# Nanobody mutations at a loop and helix site on Bacteroidales nicotinamidase

A lone tryptophan, following two glycines and a leucine in a loop, is the most distinctive residue of this site on a Bacteroidales nicotinamidase. Other loops and helices complete the surface offered to the binder, a 123-residue nanobody. All structures and effects on binding described here are computed, and none has been checked by experiment.

Target sequence: MRRMLLIVDPQYDFITGSLAVAGAEEAMNSLANYITESDGKYEVKVLTADSHPANHMSFVENGGLWNAHCIEGTPGAAIWQPVMRALISTQGDTILLKKGTDTATEEYSIFKNSDAAVRIKEIIRRHGIDIIDLCGIAGDVCVLDTLNDGRRLFGDGMFNVLADYSPSIDGGAPLQSAINSLQEKGR

Starting nanobody: QVQLVESGGGLVQAGGSLRLSCAASESLLTINTTGWFRQAPGPEREFVATIFGSIGLAYYRNSVKGRFTISRDNAKNTVYLQMNNMKPEDTAVYYCAASDRGATRSDEKYDYWGQGTQVTVSS

Modelled complex:
């Protein structure tokens, strides 16, 4: 079974910064330990990252719903160091894919970014990926949207959610419902 | 082209409830974001609520939070706004809107609009 690890938005602004998610620091530190302990399990490890221009539509000051976050080139946009260190020190290629770079468009799911979607399809084909282990921040927003888009593109059997490493903004019930749906349909 | 048709408006006494419906001509699974705006007499529409994301996350204007609930039935291609404990200041024409760009409080980011339904709350 050839596996990809897909980690959604493990960035400082979602952990300790301007849009911090409850439990995210503990979850991302645990994820870093998991990556180290799972050395050799993954053919490829993919990160997604919000990389917003300063005037992005998603920010409250621009009419959006979120505090300003993950502005390109700022410390808040950086990958959580323990996670990045674990990825660099373990086997398998590490690939970073950015999203939310267009001022006028929100991309919770990496698959909404057409260039990134093409790259992920190519990675899957090139490495013969059978299973994608999905986690990151936030479980009930970006992770869930990524799961739903991914199921449409690649089928229900492709995805396994690492819920322990997927902290949620609002309790996580929507993510848990999506996980249950995968198990009922026989992933 | 997405067409949106609102229904369910009418007269209600203060403290009462009303449910608005917005029927969409295309699948709500394809439409990323749907929302409700309202306009009292005057030029400005104000944001009420939005439902977004694949599973239906919701965000509300502060003044309606806890009283209004936005929901979605994908099988019927319909978005609902349940309005409870209504107040005279809720009186407005209510518009359903949809966006291909993402969830926002800014009406200029919504690409498709219904024609509106009048809601009147008597004291």
């Amino acid at each position: 079974m050839r596996r990809m690890l897909l980690i959604v938005d493990p960035q400082y602004d979602f952990i300790t910064g301007s849009l911090a998610v409850a439990g995210a620091e503990e979850a991302m530190n645990s994820l870093a330990n998991y990556i180290t302990e799972s050395d050799g399990k993954y053919e490829v490890k993919v990160l997604t990252a919000d990389s917003h221009p300063a005037n992005h539509m998603s920010f409250v000051e621009n009419g959006g719903l979120w505090n300003a976050h993950c502005i390109e080139g700022t410390p808040g946009a950086a990958i959580w160091q323990p996670v990045m260190r674990a990825l660099i020190s373990t086997q398998g290629d590490t690939i970073l894919l950015k999203k939310g770079t267009d001022t006028a468009t929100e991309e919770y799911s990496i698959f909404k970014n057409s260039d990134a979607a093409v790259r992920i399809k190519e990675i899957i084909r090139r490495h013969g990926i059978d299973i994608i282990d999905l986690c990151g921040i936030a479980g009930d927003v970006c992770v869930l949207d990524t799961l739903n888009d991914g199921r449409r593109l690649f089928g229900d059997g492709m995805f396994n959610v690492l819920a322990d490493y997927s902290p949620s903004i609002d309790g996580g019930a929507p993510l848990q419902s999506a996980i249950n749906s995968l198990q009922e349909k026989g992933r | 082209q997405v067409q949106l048709v609102e229904s369910g408006g009418g007269l209600v006494q203060a403290g009462g409830s009303l449910r608005l419906s917005c029927a969409a001509s295309e699948s709500l699974l394809t439409i990323n974001t749907t929302g409700w705006f309202r306009q009292a007499p005057g030029p400005e529409r104000e944001f009420v609520a939005t439902i977004f994301g694949s599973i239906g996350l919701a965000y509300y204007r502060n003044s309606v939070k806890g009283r209004f609930t936005i929901s979605r039935d994908n099988a019927k291609n319909t978005v609902y706004l349940q309005m409870n404990n209504m107040k005279p200041e809720d009186t407005a024409v209510y518009y359903c809107a949809a966006s291909d760009r993402g969830a926002t409080r800014s009406d200029e980011k919504y690409d498709y609009w219904g024609q509106g339904t009048q809601v009147t709350v008597s004291s």

Numbering runs sequentially along each chain and follows no antibody scheme. Each step mutates the parent sequence, meaning the best design so far, and is compared with it. Mutations always refer to the nanobody.

## 1. S54P/L57P

This CDR2 pair is predicted to be damaging. In the parent sequence, S54 rests against target N148 and L57 against target V141, but the variant cannot be placed reliably. Proline restricts the backbone and removes its amide hydrogen, so two of them may distort the loop.

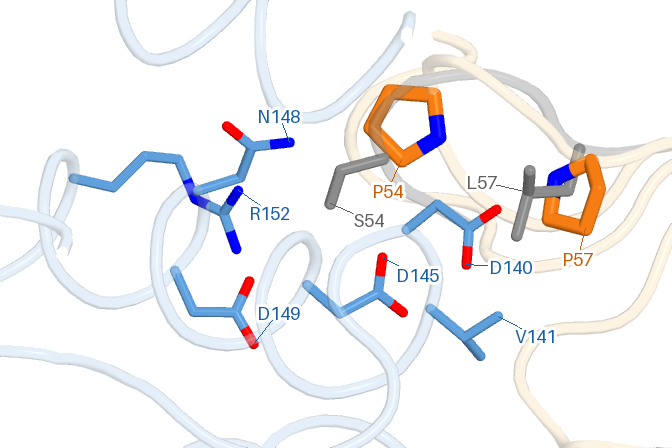
S54P/L57P overlaid on the parent pose near target V141, D145 and N148, with old side chains in gray, new ones in orange and target residues in blue. Only one of the repeated predictions is pictured each time, with dashes for its possible hydrogen bonds; the description keeps to bonds found in a majority of the models.

## 2. T50M/R101S/R105F

These mutations bring a predicted loss and leave the pose uncertain. Before the change, T50 in CDR2 grazes target L65, while in CDR3 the backbone of R101 hydrogen-bonds to that of target E106. The R105 side chain bonds to the backbone of target V60 and G64, which phenylalanine cannot do. That may contribute, although no mutation is isolated.

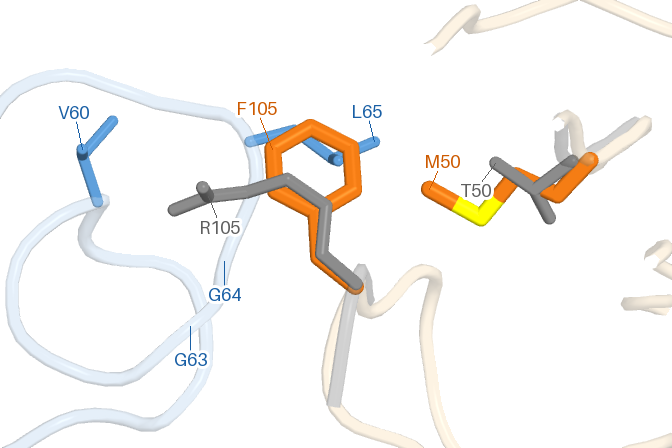
R105F and T50M overlaid on the parent pose beside target V60, G63, G64 and L65.

## 3. I55Y

I55Y is predicted to be advantageous. The isoleucine lies against target L144, whereas tyrosine reaches target P174 and nanobody S54 takes up contact with L144. Aromatic rings sit well against proline, which may explain the gain. This variant becomes the parent sequence.

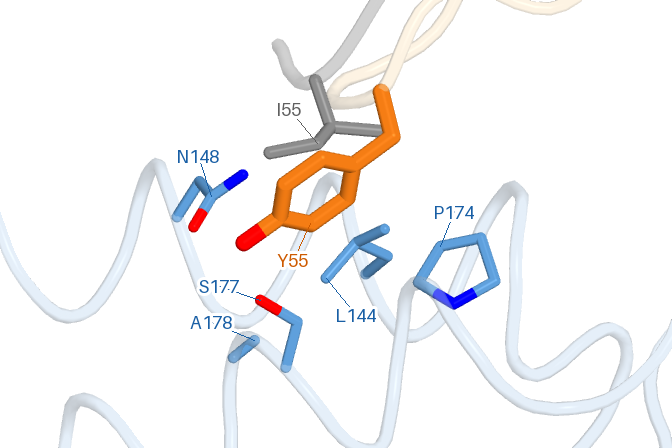
I55Y beside target L144, N148 and P174.

## 4. Y55I/A58T

The result is a predicted loss, with no dependable pose. Restoring isoleucine removes the ring that meets target P174, while A58 in CDR2 has no lasting target contact to lose. Undoing the previous gain could account for the result, but the threonine may also matter.

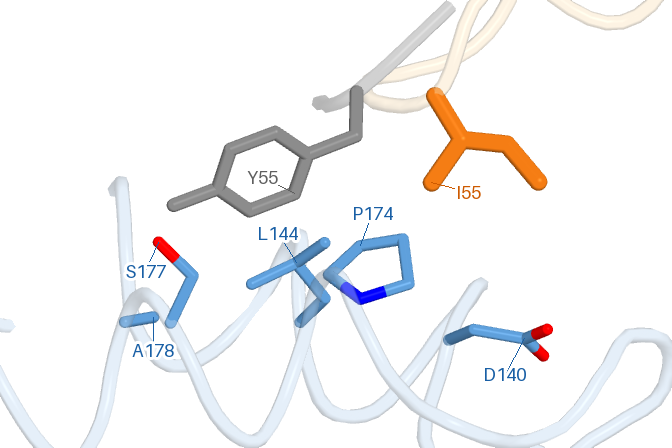
Y55I near target L144 and P174.

## 5. N32K/F52L/R101Y

This combination is predicted to be strongly damaging, and its placement is unresolved. In the parent sequence, N32 in CDR1 brushes target Y108 and D145, F52 in CDR2 nestles against target L65, W66 and Y108, and R101 makes its backbone bond to target E106. All three side chains change in size or charge, so the cause cannot be singled out.

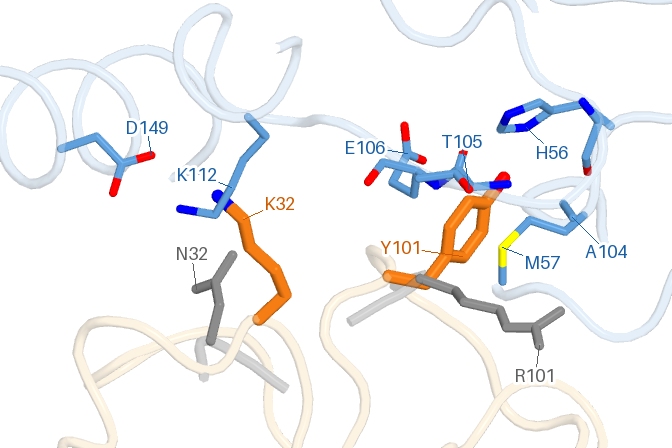
R101Y and N32K overlaid on the parent pose near target M57, E106 and K112.

## 6. S54G/Y59G

A large predicted loss follows, with no reliable model of the complex. Glycine removes the S54 hydroxyl that bonds to target D145 and N148, along with the Y59 ring that covers target L65. It may also make CDR2 more flexible and costlier to hold in place.

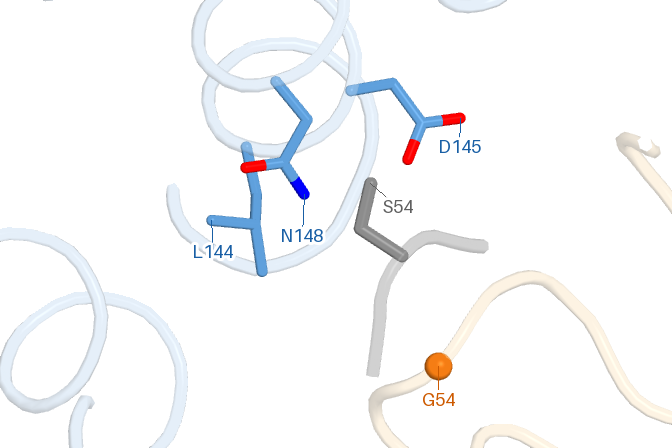
S54G overlaid on the parent pose beside target L144, D145 and N148.

## 7. F52N/Y55I/D100N

Together these give a large predicted gain and become part of the parent sequence. N52 only skims target Y108, giving up the phenylalanine's contacts with target L65 and W66. I55 replaces the tyrosine's P174 contact with packing against target Y108, V141, L144 and D145, and L57 now meets target W66. S54 leaves target L144, and its backbone bond moves from D145 to N148.

The smaller residue at 52 may let CDR2 settle differently. However, position 100 in CDR3 loses a negative charge, which could matter even though neither side chain there keeps a target contact. Since I55 simply restores the starting residue, the advantage over the start lies with F52N/D100N as a pair.

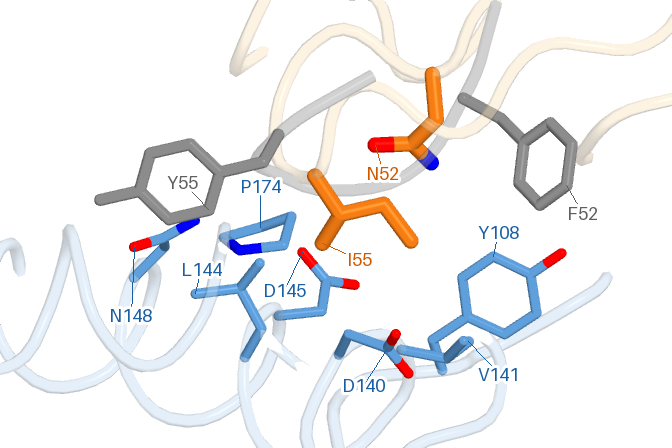
Y55I and F52N near target Y108, V141, L144 and D145.

## 8. S54P/L57H/Y59N

These CDR2 mutations are predicted to be severely damaging, and no convincing pose emerges. Proline cannot reproduce the side-chain bonds from S54 to target D145 and N148. Histidine and asparagine also put more polar groups where L57 and Y59 cover target W66 and L65, probably a poor match for that hydrophobic surface.

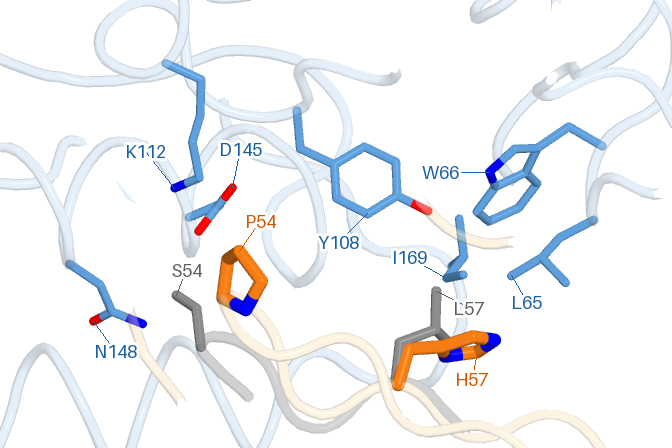
S54P and L57H overlaid on the parent pose near target L65, W66, D145 and N148.

## 9. T34V

T34V is predicted to be tolerated, with essentially no change. Neither residue at this CDR1 position makes sustained contact with the target, and valine closely matches threonine in shape. The parent sequence keeps T34.

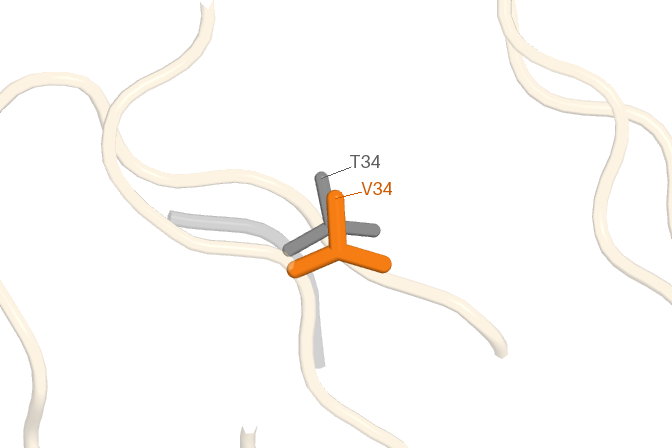
T34V, with no target residue close enough to be drawn.

## 10. N32K/R101S

The pair produces a large predicted loss. K32 gains a hydrogen bond to the backbone of target E106, a residue that N32 only brushes. However, S101 loses the backbone bond that R101 makes to E106, the pose shifts, and nanobody T104 leaves target M57. Although serine has the same backbone groups as arginine, the mutations apparently disturb their positioning.

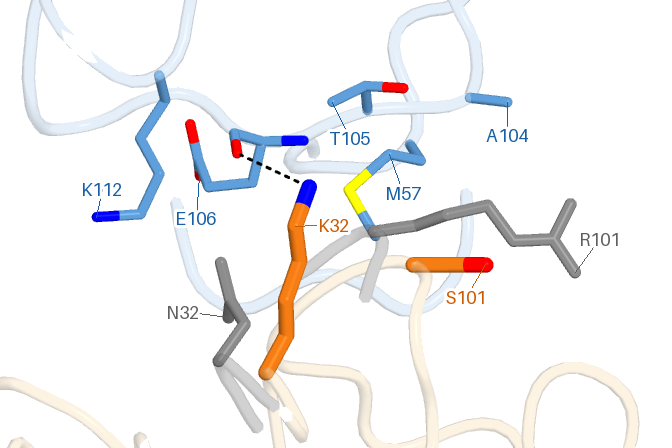
R101S and N32K near target M57, E106 and K112.

## 11. S54I

On its own, S54I is predicted to be highly damaging, leaving the binding mode undetermined. Serine hydrogen-bonds to target D145 and N148 through its hydroxyl and to N148 through its backbone. Isoleucine has no hydroxyl and adds branched, nonpolar bulk. This isolated change suggests that the target's helix needs a small polar partner here.

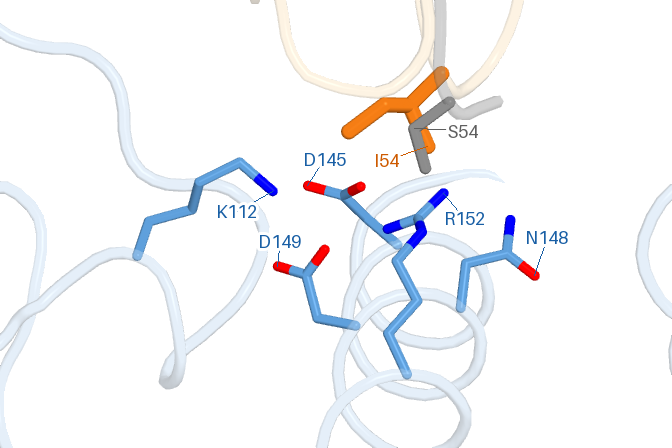
S54I beside target D145, N148 and R152.

## 12. Y59G/T104K/R105Y

The predicted loss is large. G59 retains only a trace of the tyrosine's contact with target L65. K104 still touches target M57 but lacks the threonine's bond to the target G63 backbone. Y105 keeps the backbone bond to G63 and lies along target G63, G64 and L65, yet loses the arginine's side-chain bonds to the backbone of V60 and G63. The added packing, including nanobody L57 on target Y108 and nanobody K109 on target A104, evidently does not compensate.

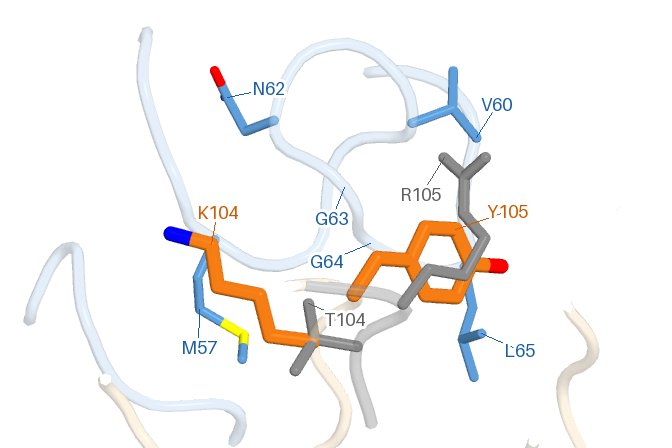
R105Y and T104K beside target M57, V60, G63, G64 and L65.

## 13. N52D/I55E

These mutations are predicted to be very damaging, and the variant finds no well-defined pose. N52 lies lightly against target Y108, while I55 sits among target Y108, V141, L144 and D145. Glutamate would bring charge into a largely hydrophobic patch beside an aspartate, and D52 adds another negative charge nearby. Both repulsion and the cost of shedding water are plausible causes.

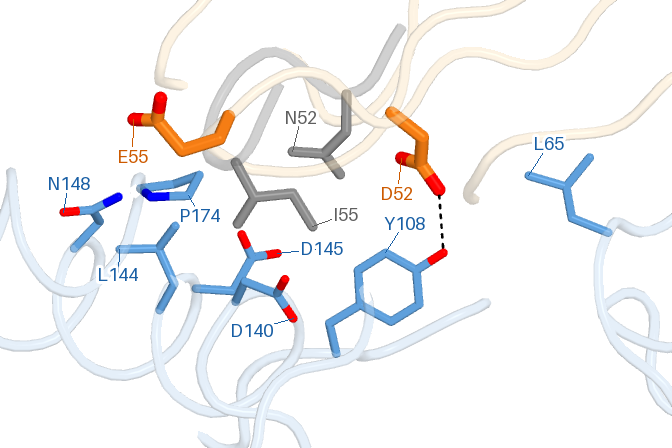
I55E and N52D near target Y108, D140, L144 and D145.

## 14. L57P/A103Y

A substantial predicted loss results, and the pose is uncertain. Proline removes the leucine that meets target W66 and may bend CDR2. In CDR3, the small A103 already touches target L65, so tyrosine may be too bulky. Either could be responsible.

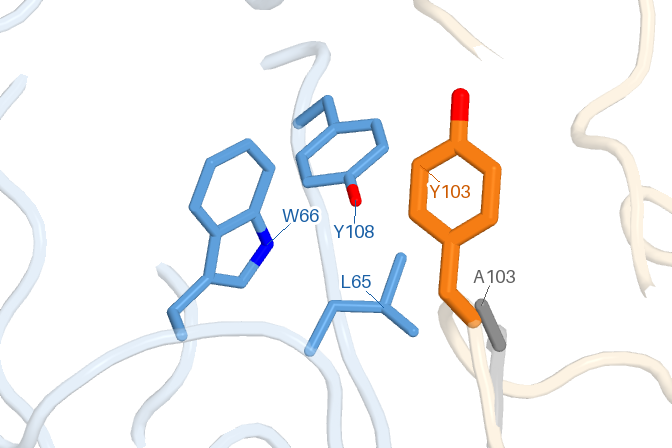
A103Y overlaid on the parent pose near target L65, W66 and Y108.

## 15. N52D/L57D/G102F

This set is predicted to be strongly damaging and yields no trustworthy placement. Aspartates replace N52, beside target Y108, and L57, against target W66, adding charge next to aromatic surfaces. G102 in CDR3 just reaches target M57 and E106, and phenylalanine there could crowd the interface or strain the loop.

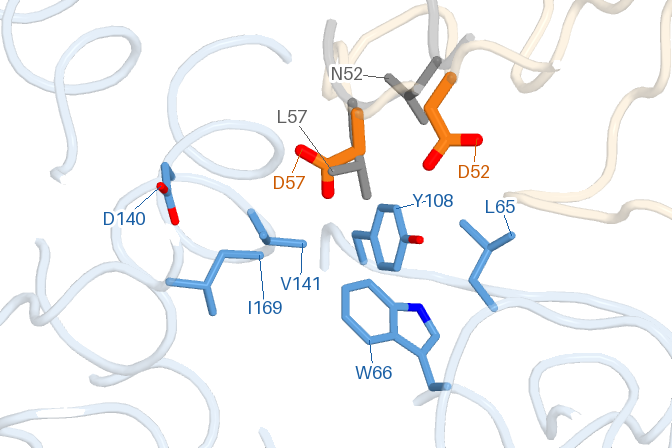
L57D and N52D overlaid on the parent pose near target L65, W66 and Y108.

## 16. G53I/S106L

The pair is predicted to be advantageous and is carried into the parent sequence. In CDR3, S106 only grazes target N62 and G63, whereas leucine rests against G63, where the lack of a side chain leaves the backbone accessible. Nanobody T104 loses its contact with target M57. Position 53 in CDR2 has no persistent target contact before or after, but isoleucine could influence loop shape, so the gain cannot be assigned to leucine alone.

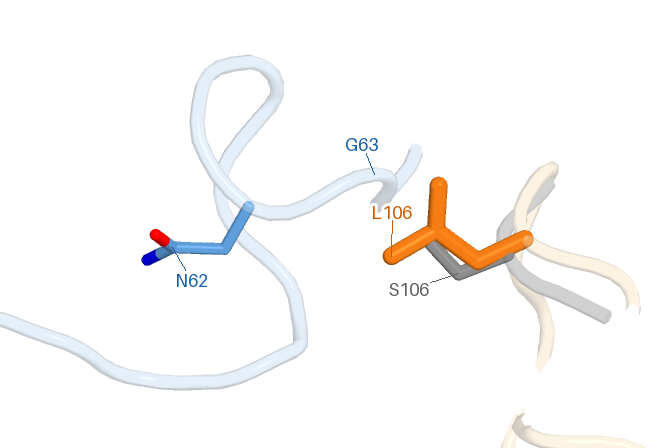
S106L beside target N62 and G63.

## 17. S54Y/R101L/L106T

Here there is a large predicted loss. Y54 touches target N148 without the serine's hydrogen bonds, L101 lacks the backbone bond to target E106, and T106 no longer covers target G63. The pose shifts, pulling nanobody Y59 and A103 off target L65 and breaking the bond from nanobody T104 to target G63. New bonds from nanobody L29 and N32 to target R152 appear insufficient to replace these contacts.

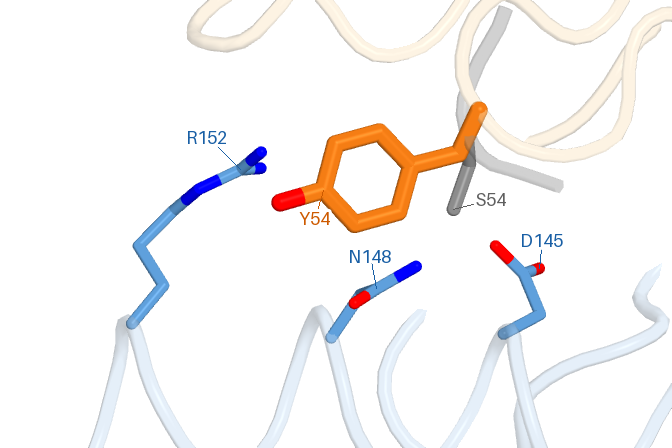
S54Y beside target D145, N148 and R152.

## 18. N52P/Y59H/L106V

These mutations are predicted to be severely damaging. Much of the packing survives: P52 meets target Y108 more fully than asparagine does, H59 stays on target L65, and V106 stays on target G63. Nanobody S54 does lose its side-chain bond to target N148, perhaps because proline reshapes CDR2, but the contacts only partly explain so large a loss.

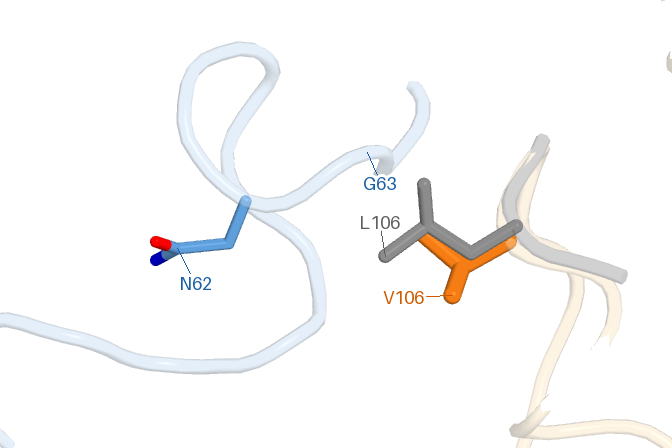
L106V beside target N62 and G63.

## Resulting design

The best design comes from step 16 and carries F52N/G53I/D100N/S106L relative to the start. It shows a large predicted gain over the starting nanobody, and its interface is modeled with confidence.

Final nanobody: QVQLVESGGGLVQAGGSLRLSCAASESLLTINTTGWFRQAPGPEREFVATINISIGLAYYRNSVKGRFTISRDNAKNTVYLQMNNMKPEDTAVYYCAASNRGATRLDEKYDYWGQGTQVTVSS

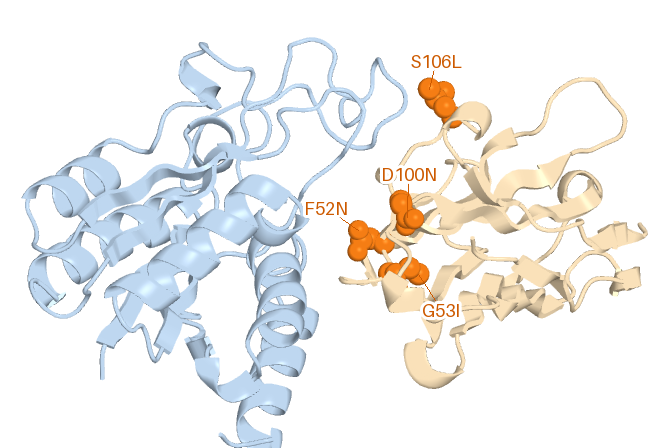
The whole final complex, with the target in pale blue, the nanobody in pale orange and side chains that differ from the start as orange spheres.

## What this target favors

In CDR2, the predictions favor a small hydrogen-bonding residue, S54, against target D145 and N148, with hydrophobic side chains nearby. I55 fits among target Y108, V141, L144 and D145, L57 meets target W66, and Y59 covers target L65. Position 55 depends on context: tyrosine is preferred in the starting sequence, but the best design has isoleucine alongside N52 and N100.

In CDR3, the predictions favor recognition of the target's backbone. R101 pairs backbone to backbone with target E106, T104 bonds to target G63, and R105 bonds to target V60, G63 and G64. The compact A103 sits against target L65, and L106, introduced together with I53, adds nonpolar cover over target G63.

The clearest thing to avoid is nonpolar bulk at nanobody position 54. Combined mutations also argue, less directly, against prolines or acidic residues in CDR2, removing the Y59 ring, and replacing R101 or R105. New contacts elsewhere are not predicted to help when the established hydrogen bonds are lost along the way.